# Designing a helical minibinder for an Oscillibacter C-GCAxxG-C-C family protein

How do you grip a surface made partly of helices and partly of loops? This site on a C-GCAxxG-C-C family protein from Oscillibacter mixes leucines and prolines with charged side chains and exposed backbone, so a binder has to cover greasy patches without leaving polar groups stranded. All structures and binding effects here were computed rather than measured, and they may be mistaken.

Target sequence, possibly a single domain of the protein: MTRAEKADVLRRRDYNCAQCVLAAFGDLTGLPEETALAIAGGLGGGIGGSQAEACGALSGAVLALSLLYPHTGENDLAAKRLVYERAAELRRRFAERFGCVRCGELLARPPAPADRQAADRLQSRRICAVFIVEAVALLEGLLREEGLCP

Starting 90-residue minibinder: DVSATRVKIARTMLRRFREAARAGDVEEFQRKAELYLHQARLYVRLMRRAVAEDPTPENRRRLRELERIYRRLKRIARRFYREHPHAASQ

Modelled complex:
């Protein structure tokens, strides 16, 4: 099962975008699924369903990224800069792919035909199924460039 | 199979770390060292747990390989910092 497939299975079980994406990377992060689901639970729907803030799929990917680029040492400026740079790059790729990062803006825009088709293939009326799968793919691509993902 | 994937990634990390050491770019080497040593240490920990839960000969072989790779990454880093003493202060 690919990480995109795992994320989509979680989506079908009514987990939010952030939960789906974070939990899908458990093989690389070592974070237990239950812990991933608990940590990411409030980030869905642009934080608490408000639609005001970042897409949950992006937020979940940033959480997974943070575990792979940890900044846990006191006064570790190099680790802080690295995880910021990696998270900013991930955000930039997401914005490039979809045109924005805020949940409400993403949902208000008519989906590109290819994205509608992708959602149909996932058997989802909701376009956020595509945001989930694409956030997984974008993070995998970034990690692959670093040699951290095949 | 998650454990097989981690071994494959660890092998890639070792190959790329050797390449970075030969290239001599101190900043890039330090960045990779932080990432790869962290990831290899994590994989060893996770594989030890997998062996404790299911001690098959295959799982034990995977643990030994991950431990070997982690030791090799550490050795490469120690040698590189010996050859670049100003970098070792970071």
């Amino acid at each position: 099962m690919t990480r995109a497939e795992k994320a989509d299975v979680l989506r079908r079980r009514d987990y939010n975008c952030a939960q789906c994406v974070l939990a899908a990377f458990g093989d690389l992060t070592g974070l237990p699924e239950e812990t991933a689901l608990a940590i990411a639970g409030g980030l869905g729907g642009g934080i608490g369903g408000s639609q005001a803030e970042a897409c949950g799929a992006l937020s979940g990917a940033v959480l997974a990224l943070s575990l792979l680029y940890p900044h846990t040492g006191e006064n570790d400026l190099a680790a802080k800069r690295l995880v910021y740079e990696r998270a900013a790059e991930l955000r930039r790729r997401f914005a490039e792919r979809f045109g924005c990062v805020r949940c409400g803006e993403l949902l208000a825009r008519p989906p590109a035909p290819a994205d509608r088709q992708a959602a149909d293939r996932l058997q989802s009326r909701r376009i956020c199924a595509v945001f989930i799968v694409e956030a997984v793919a974008l993070l995998e691509g970034l990690l692959r460039e670093e040699g951290l993902c095949p | 199979d998650v454990s097989a994937t981690r071994v494959k990634i660890a092998r890639t990390m070792l190959r790329r770390f050797r390449e970075a050491a030969r290239a001599g770019d101190v900043e890039e080497f330090q960045r990779k060292a932080e990432l790869y040593l962290h990831q290899a240490r994590l994989y060893v920990r996770l594989m030890r747990r997998a062996v404790a839960e299911d001690p098959t000969p295959e799982n034990r072989r995977r643990l030994r390989e991950l431990e070997r790779i982690y030791r090799r990454l550490k050795r490469i880093a120690r040698r590189f910092y010996r050859e670049h003493p100003h970098a070792a202060s970071q």

The binder presented helices 1 and 2 to the target. Each mutant was built on the running best and compared with it, and every substitution was in the binder.

## 1. Ile9Tyr and His38Leu

Ile9, in helix 1, rested against target Leu148, Cys149 and Pro150, while His38, in helix 2, hydrogen-bonded to the backbone of target Leu67 and touched Pro70. The modelled interaction got weaker, and no reliable pose emerged. Tyrosine may have been too bulky, or leucine's inability to hydrogen-bond may have mattered.

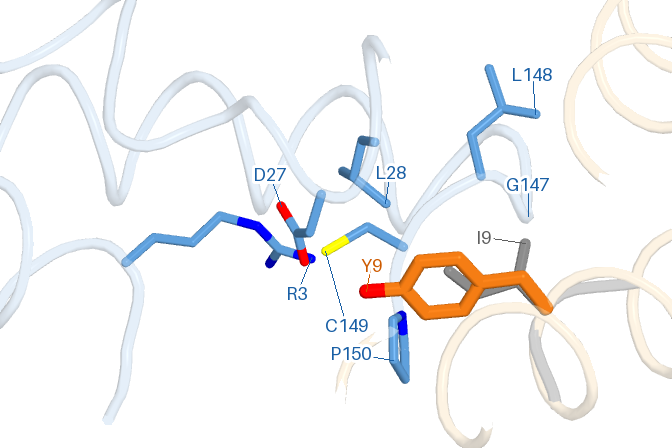
Ile9Tyr near target Leu148, Cys149 and Pro150, overlaid on the earlier pose, with the old side chain gray, the new one orange and target residues blue. Throughout, dashed lines are the polar contacts of just the one model drawn; the description keeps to bonds found in a majority of the models.

## 2. Arg16Asn and Glu34Ile

Arg16, in helix 1, hydrogen-bonded to the backbone of target Glu145 and lay against Gly147. Glu34, in helix 2, sat near the like-charged target Asp76. The modelled interaction held about level, so the starting design stayed. Both new side chains only grazed the target, and relief of charge repulsion may have offset the lost hydrogen bond.

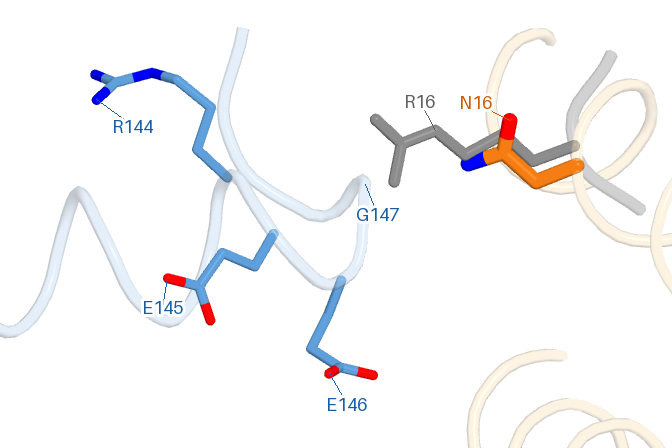
Arg16Asn beside target residues Arg144 to Gly147.

## 3. Lys8Glu and Thr12Asn

In helix 1, Lys8 leaned on target Pro150 and Thr12 just brushed target Gly147. The modelled interaction got much stronger, making this mutant the running best.

Glu8 hardly touched Pro150, but Asn12 hydrogen-bonded to the Gly147 backbone, a natural job for an amide. The binder also shifted, letting its Glu34 form a salt bridge with target Arg81 and contact Leu82. The new bond and the repositioning plausibly helped, though neither substitution was tested alone.

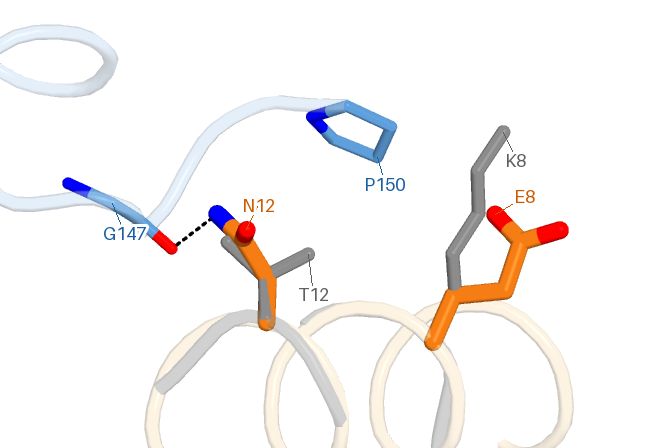
Lys8Glu and Thr12Asn near target Pro150 and Gly147, with the old binder overlaid on the new pose.

## 4. Met13Leu and Gln39Phe

Met13, in helix 1, contacted target Leu148, and Gln39, in helix 2, now hydrogen-bonded to the backbone of target Leu68. This pair left the modelled interaction far weaker, with no trustworthy pose. A branched leucine or a rigid ring may not have fitted where slimmer, flexible side chains had.

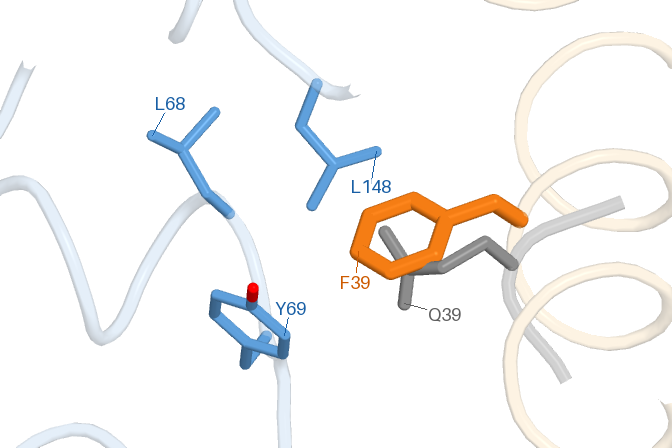
Gln39Phe among target Leu68, Tyr69 and Leu148.

## 5. Gln39Ile and Arg72Ala

Gln39 again gave up the amide that bonded to target Leu68, while Arg72, in helix 3, had no lasting target contact. The modelled interaction weakened sharply. Ile39 only skimmed target Leu68 and Tyr69, and binder Glu34 and His38 lost touch with target Leu82. Poor seating of helix 2 in this background is one possible explanation.

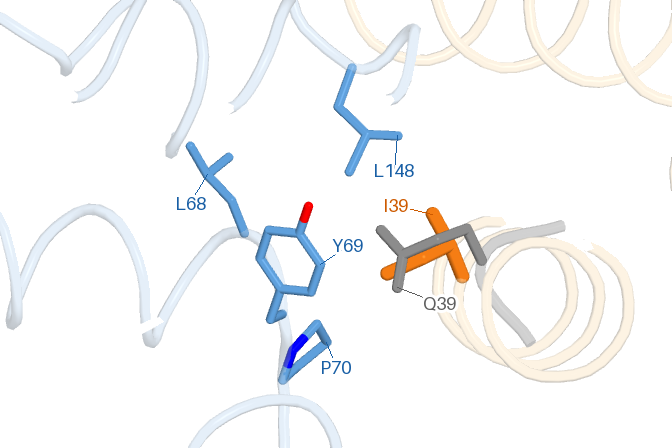
Gln39Ile near target Leu68, Tyr69, Pro70 and Leu148.

## 6. Glu34Asp and Leu35Ser

Glu34 paired with target Arg81 and touched Leu82, and its neighbor Leu35 sat against target Tyr69 and Glu146. The result was a much weaker modelled interaction.

Asp34 made no salt bridge, and Ser35 kept only Tyr69. The pose moved, breaking the bond from binder Asn12 to target Gly147. Aspartate probably lacked the reach, and serine offered little nonpolar surface.

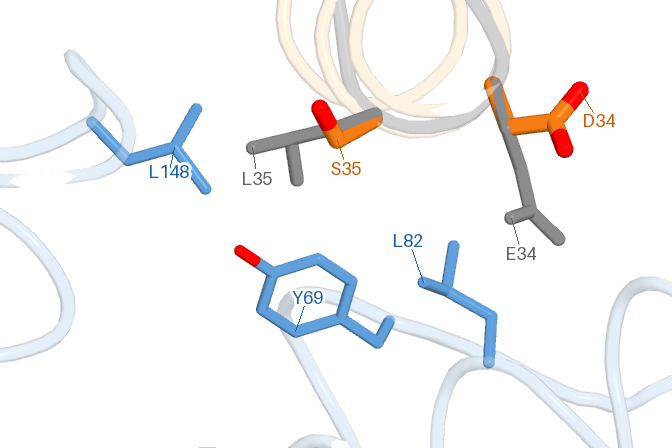
Leu35Ser and Glu34Asp near target Tyr69, Leu82 and Leu148, with the old binder overlaid on the new pose.

## 7. Ala40Gly and Leu42His

In helix 2, Ala40 made no persistent target contact and Leu42 lay on target Pro70. The modelled interaction grew stronger, and both substitutions were carried forward.

His42 stayed on Pro70, Gly40 remained out of contact, and binder His38 gained a hydrogen bond to the Pro70 backbone. Flat rings often sit well against proline, so His42 may have helped position its neighbor, although Gly40 could also have contributed.

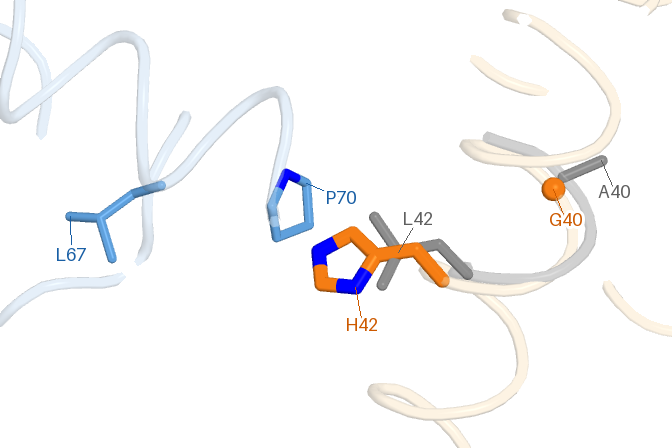
Leu42His and Ala40Gly, shown with target Leu67 and Pro70.

## 8. Ile9Lys and Arg16Tyr

Ile9 covered target Leu148 and Pro150, while Arg16 bonded to the backbones of target Arg144 and Glu145 and touched Gly147. Here the modelled interaction became far weaker, and the binder could not be placed reliably. Lysine would bring charge onto a greasy patch, and tyrosine could not reproduce arginine's spread of hydrogen-bond donors.

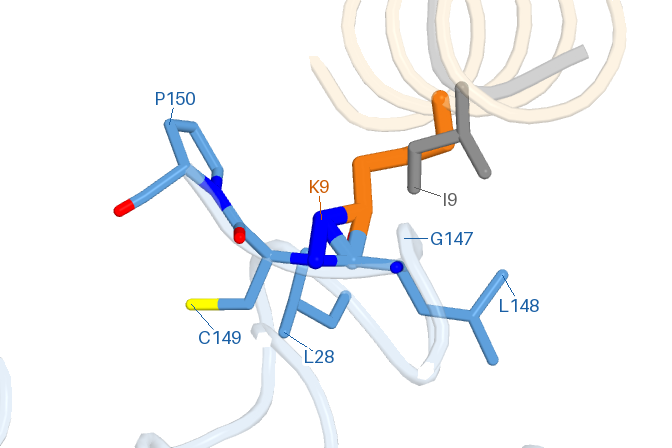
Ile9Lys near target Leu28, Leu148 and Pro150.

## 9. Asn12Gly and Glu34Lys

Asn12 held the backbone of target Gly147, and Glu34 engaged target Arg81 and Leu82. A weaker modelled interaction followed. Gly12 made no stable contact, and Lys34 merely brushed Leu82. The likely costs were the missing hydrogen bond and a positive charge replacing the partner of Arg81.

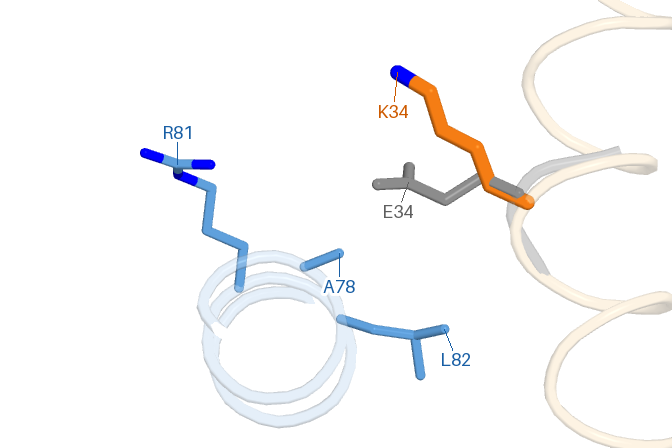
Glu34Lys beside target Ala78, Arg81 and Leu82.

## 10. Met13Arg and Leu35Ile

Met13 touched target Leu148, as did Leu35, which also met target Tyr69 and Glu146. The modelled interaction got dramatically weaker and yielded no dependable pose. Arginine's charge seems ill suited to Leu148, and isoleucine, which branches closer to the backbone, may not have filled leucine's space.

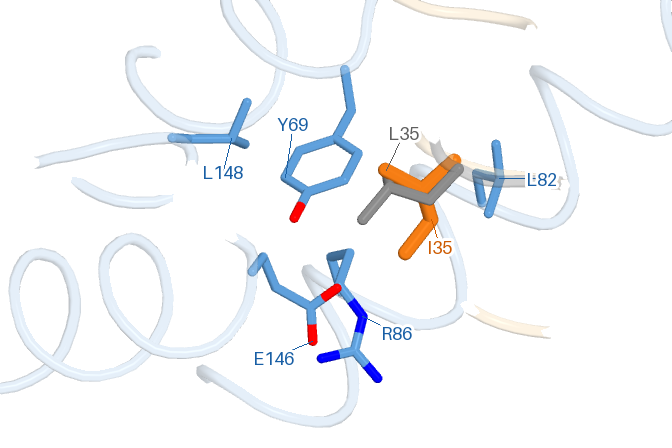
Leu35Ile among target Tyr69, Leu82, Glu146 and Leu148.

## 11. Asn12Asp and His38Ile

Asn12 bonded to the backbone of target Gly147, and His38 bonded to that of target Pro70 while touching Ala79 and Leu82. With both replaced, the modelled interaction weakened.

Asp12 scarcely reached Gly147, and Ile38 contacted target Ala78 and Leu82 without a hydrogen bond. Backbone carbonyls need donors, and neither isoleucine nor charged aspartate supplies one, which could explain the decline.

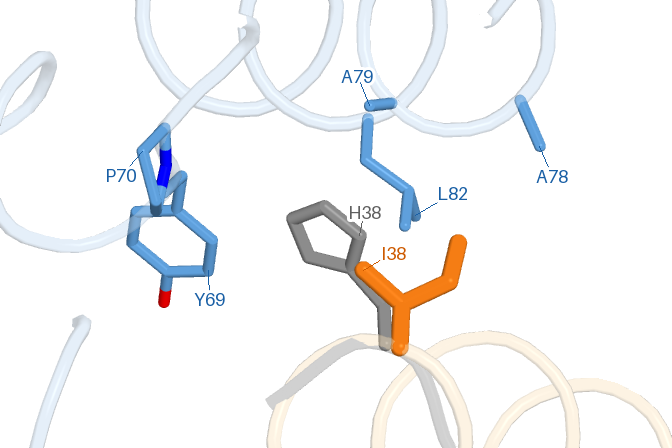
His38Ile near target Pro70, Ala78, Ala79 and Leu82.

## 12. His42Asp and Tyr43Trp

His42 rested on target Pro70, and Tyr43, next along helix 2, lightly touched target Leu148. The modelled interaction turned out far weaker, without a credible pose. A small, charged aspartate probably covered proline poorly, and tryptophan may have crowded the interface.

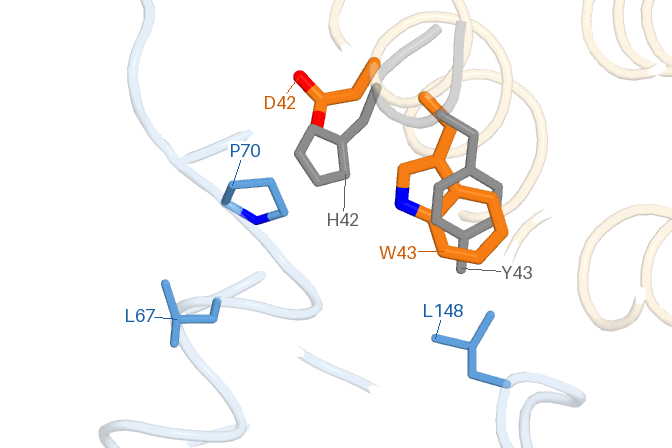
His42Asp and Tyr43Trp near target Leu67, Pro70 and Leu148.

## 13. Gln39Ile and Lys74Glu

Gln39 bonded to the backbone of target Leu68 and by now also touched Leu148. Lys74, in helix 3, had no regular target contact. The modelled interaction strengthened, and this mutant became the running best.

Ile39 gave up the hydrogen bond but sat against Leu148, a good nonpolar match, while Glu74 stayed out of contact. Gln39Ile had also been in mutant 5, where it did not pack against Leu148. The background now containing Gly40 and His42 may have seated it better, but the accompanying substitution differed too, so the credit remained uncertain.

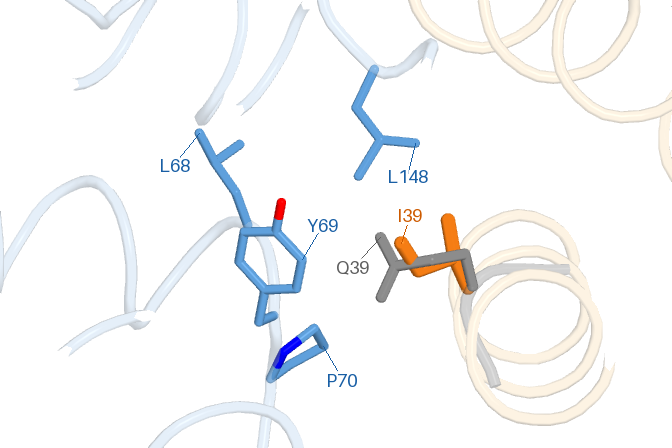
Gln39Ile with target Leu68, Tyr69, Pro70 and Leu148.

## 14. Glu53Ala and His86Glu

Neither Glu53, in helix 2, nor His86, in helix 4, kept contact with the target. The modelled interaction was essentially unchanged, and the pair was not kept. The replacements also stayed clear of the target, which probably explains the indifference.

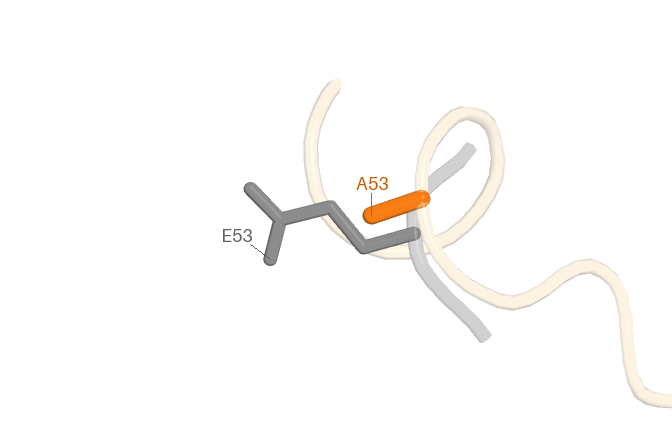
Glu53Ala, with no target residue near enough to draw.

## 15. Arg31Lys and Arg72Ala

Arg31, in helix 2, had paired with target Glu146 in the starting design, but now, like Arg72, had no consistent partner. The modelled interaction got neither stronger nor weaker, and the running best stood. Neither new residue engaged the target, which suggests that Arg72Ala alone did not explain mutant 5.

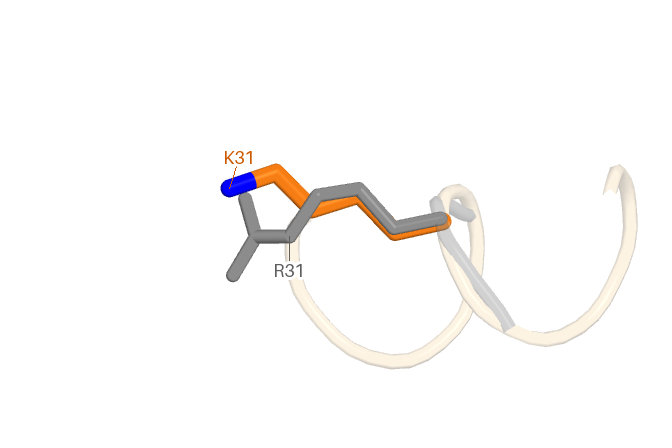
Arg31Lys, with no target residue within drawing range.

## 16. Arg41Lys and Ala88Leu

Arg41, in helix 2, and Ala88, in helix 4, both lacked sustained target contacts. The modelled interaction stayed about the same, so these were not retained. Lys41 preserved the charge and neither replacement engaged the target, presumably leaving little to change.

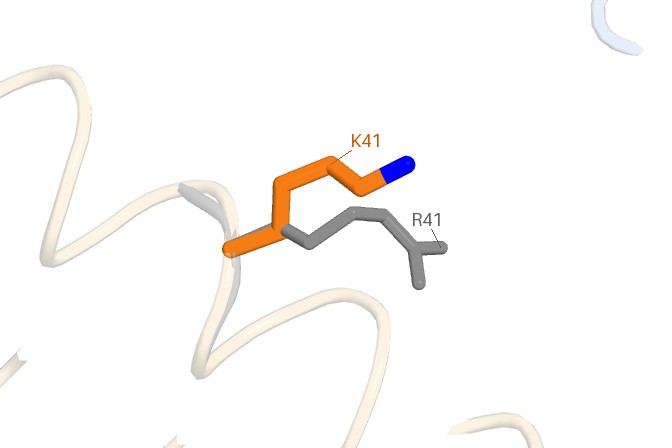
Arg41Lys, with no target residue close enough to show.

## 17. Arg16Ser and His42Lys

Arg16 bonded to the backbone of target Glu145 and touched Gly147, while His42 lay on target Pro70. The modelled interaction got much weaker.

Lys42 still reached Pro70, but Ser16 lost contact. Binder Thr5 and Ile9 also let go of target Pro150, and Asn12 lost its bond to Gly147. Helix 1 apparently loosened, though a short residue at 16 had been tolerated in mutant 2, so Lys42 or the changed background may share the blame.

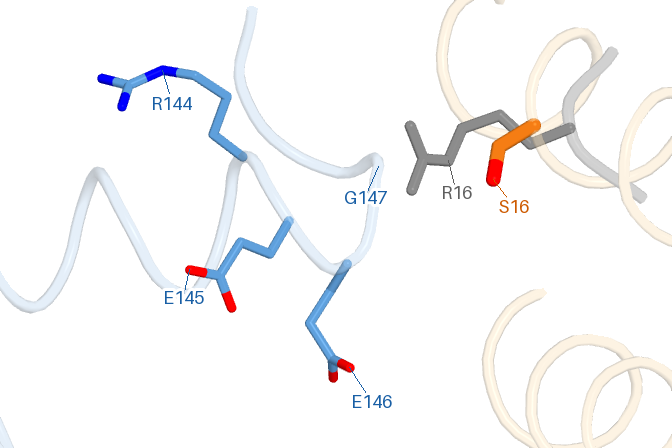
Arg16Ser beside target residues Arg144 to Gly147.

## What this target wants from a binder

Mutant 13 was the best overall, carrying Lys8Glu, Thr12Asn, Gln39Ile, Ala40Gly, Leu42His and Lys74Glu. Its modelled interaction was far stronger than the starting design's, and its interface was predicted with confidence.

Final sequence: DVSATRVEIARNMLRRFREAARAGDVEEFQRKAELYLHIGRHYVRLMRRAVAEDPTPENRRRLRELERIYRRLERIARRFYREHPHAASQ

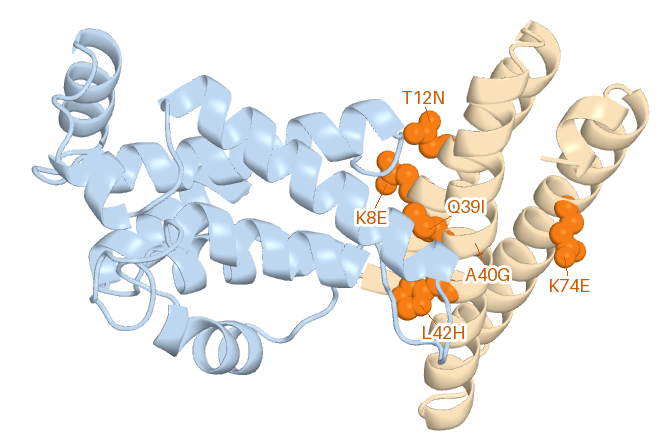
The final complex, with the target pale blue, the binder pale orange and side chains that differ from the start as orange spheres.

The predictions favor a nonpolar cluster around target Leu148, supplied by binder Ile9, Met13 and, in the final background, Ile39, with Leu35 against target Tyr69. Around it they favor hydrogen-bond donors facing target backbone: binder Asn12 to Gly147, Arg16 to Glu145, Tyr36 to Glu146 and His38 to Pro70. They also favor binder His42 on target Pro70, and a glutamate at binder position 34 long enough to reach target Arg81.

Because substitutions came in pairs, the warnings are tentative. The predictions argue against charge at binder positions 9, 13 and 42, large rings at 9, 39 and 43, loss of the donors at 12 and 38, and shortening or reshaping Leu35. Substitutions away from the interface, on their own, made little predicted difference.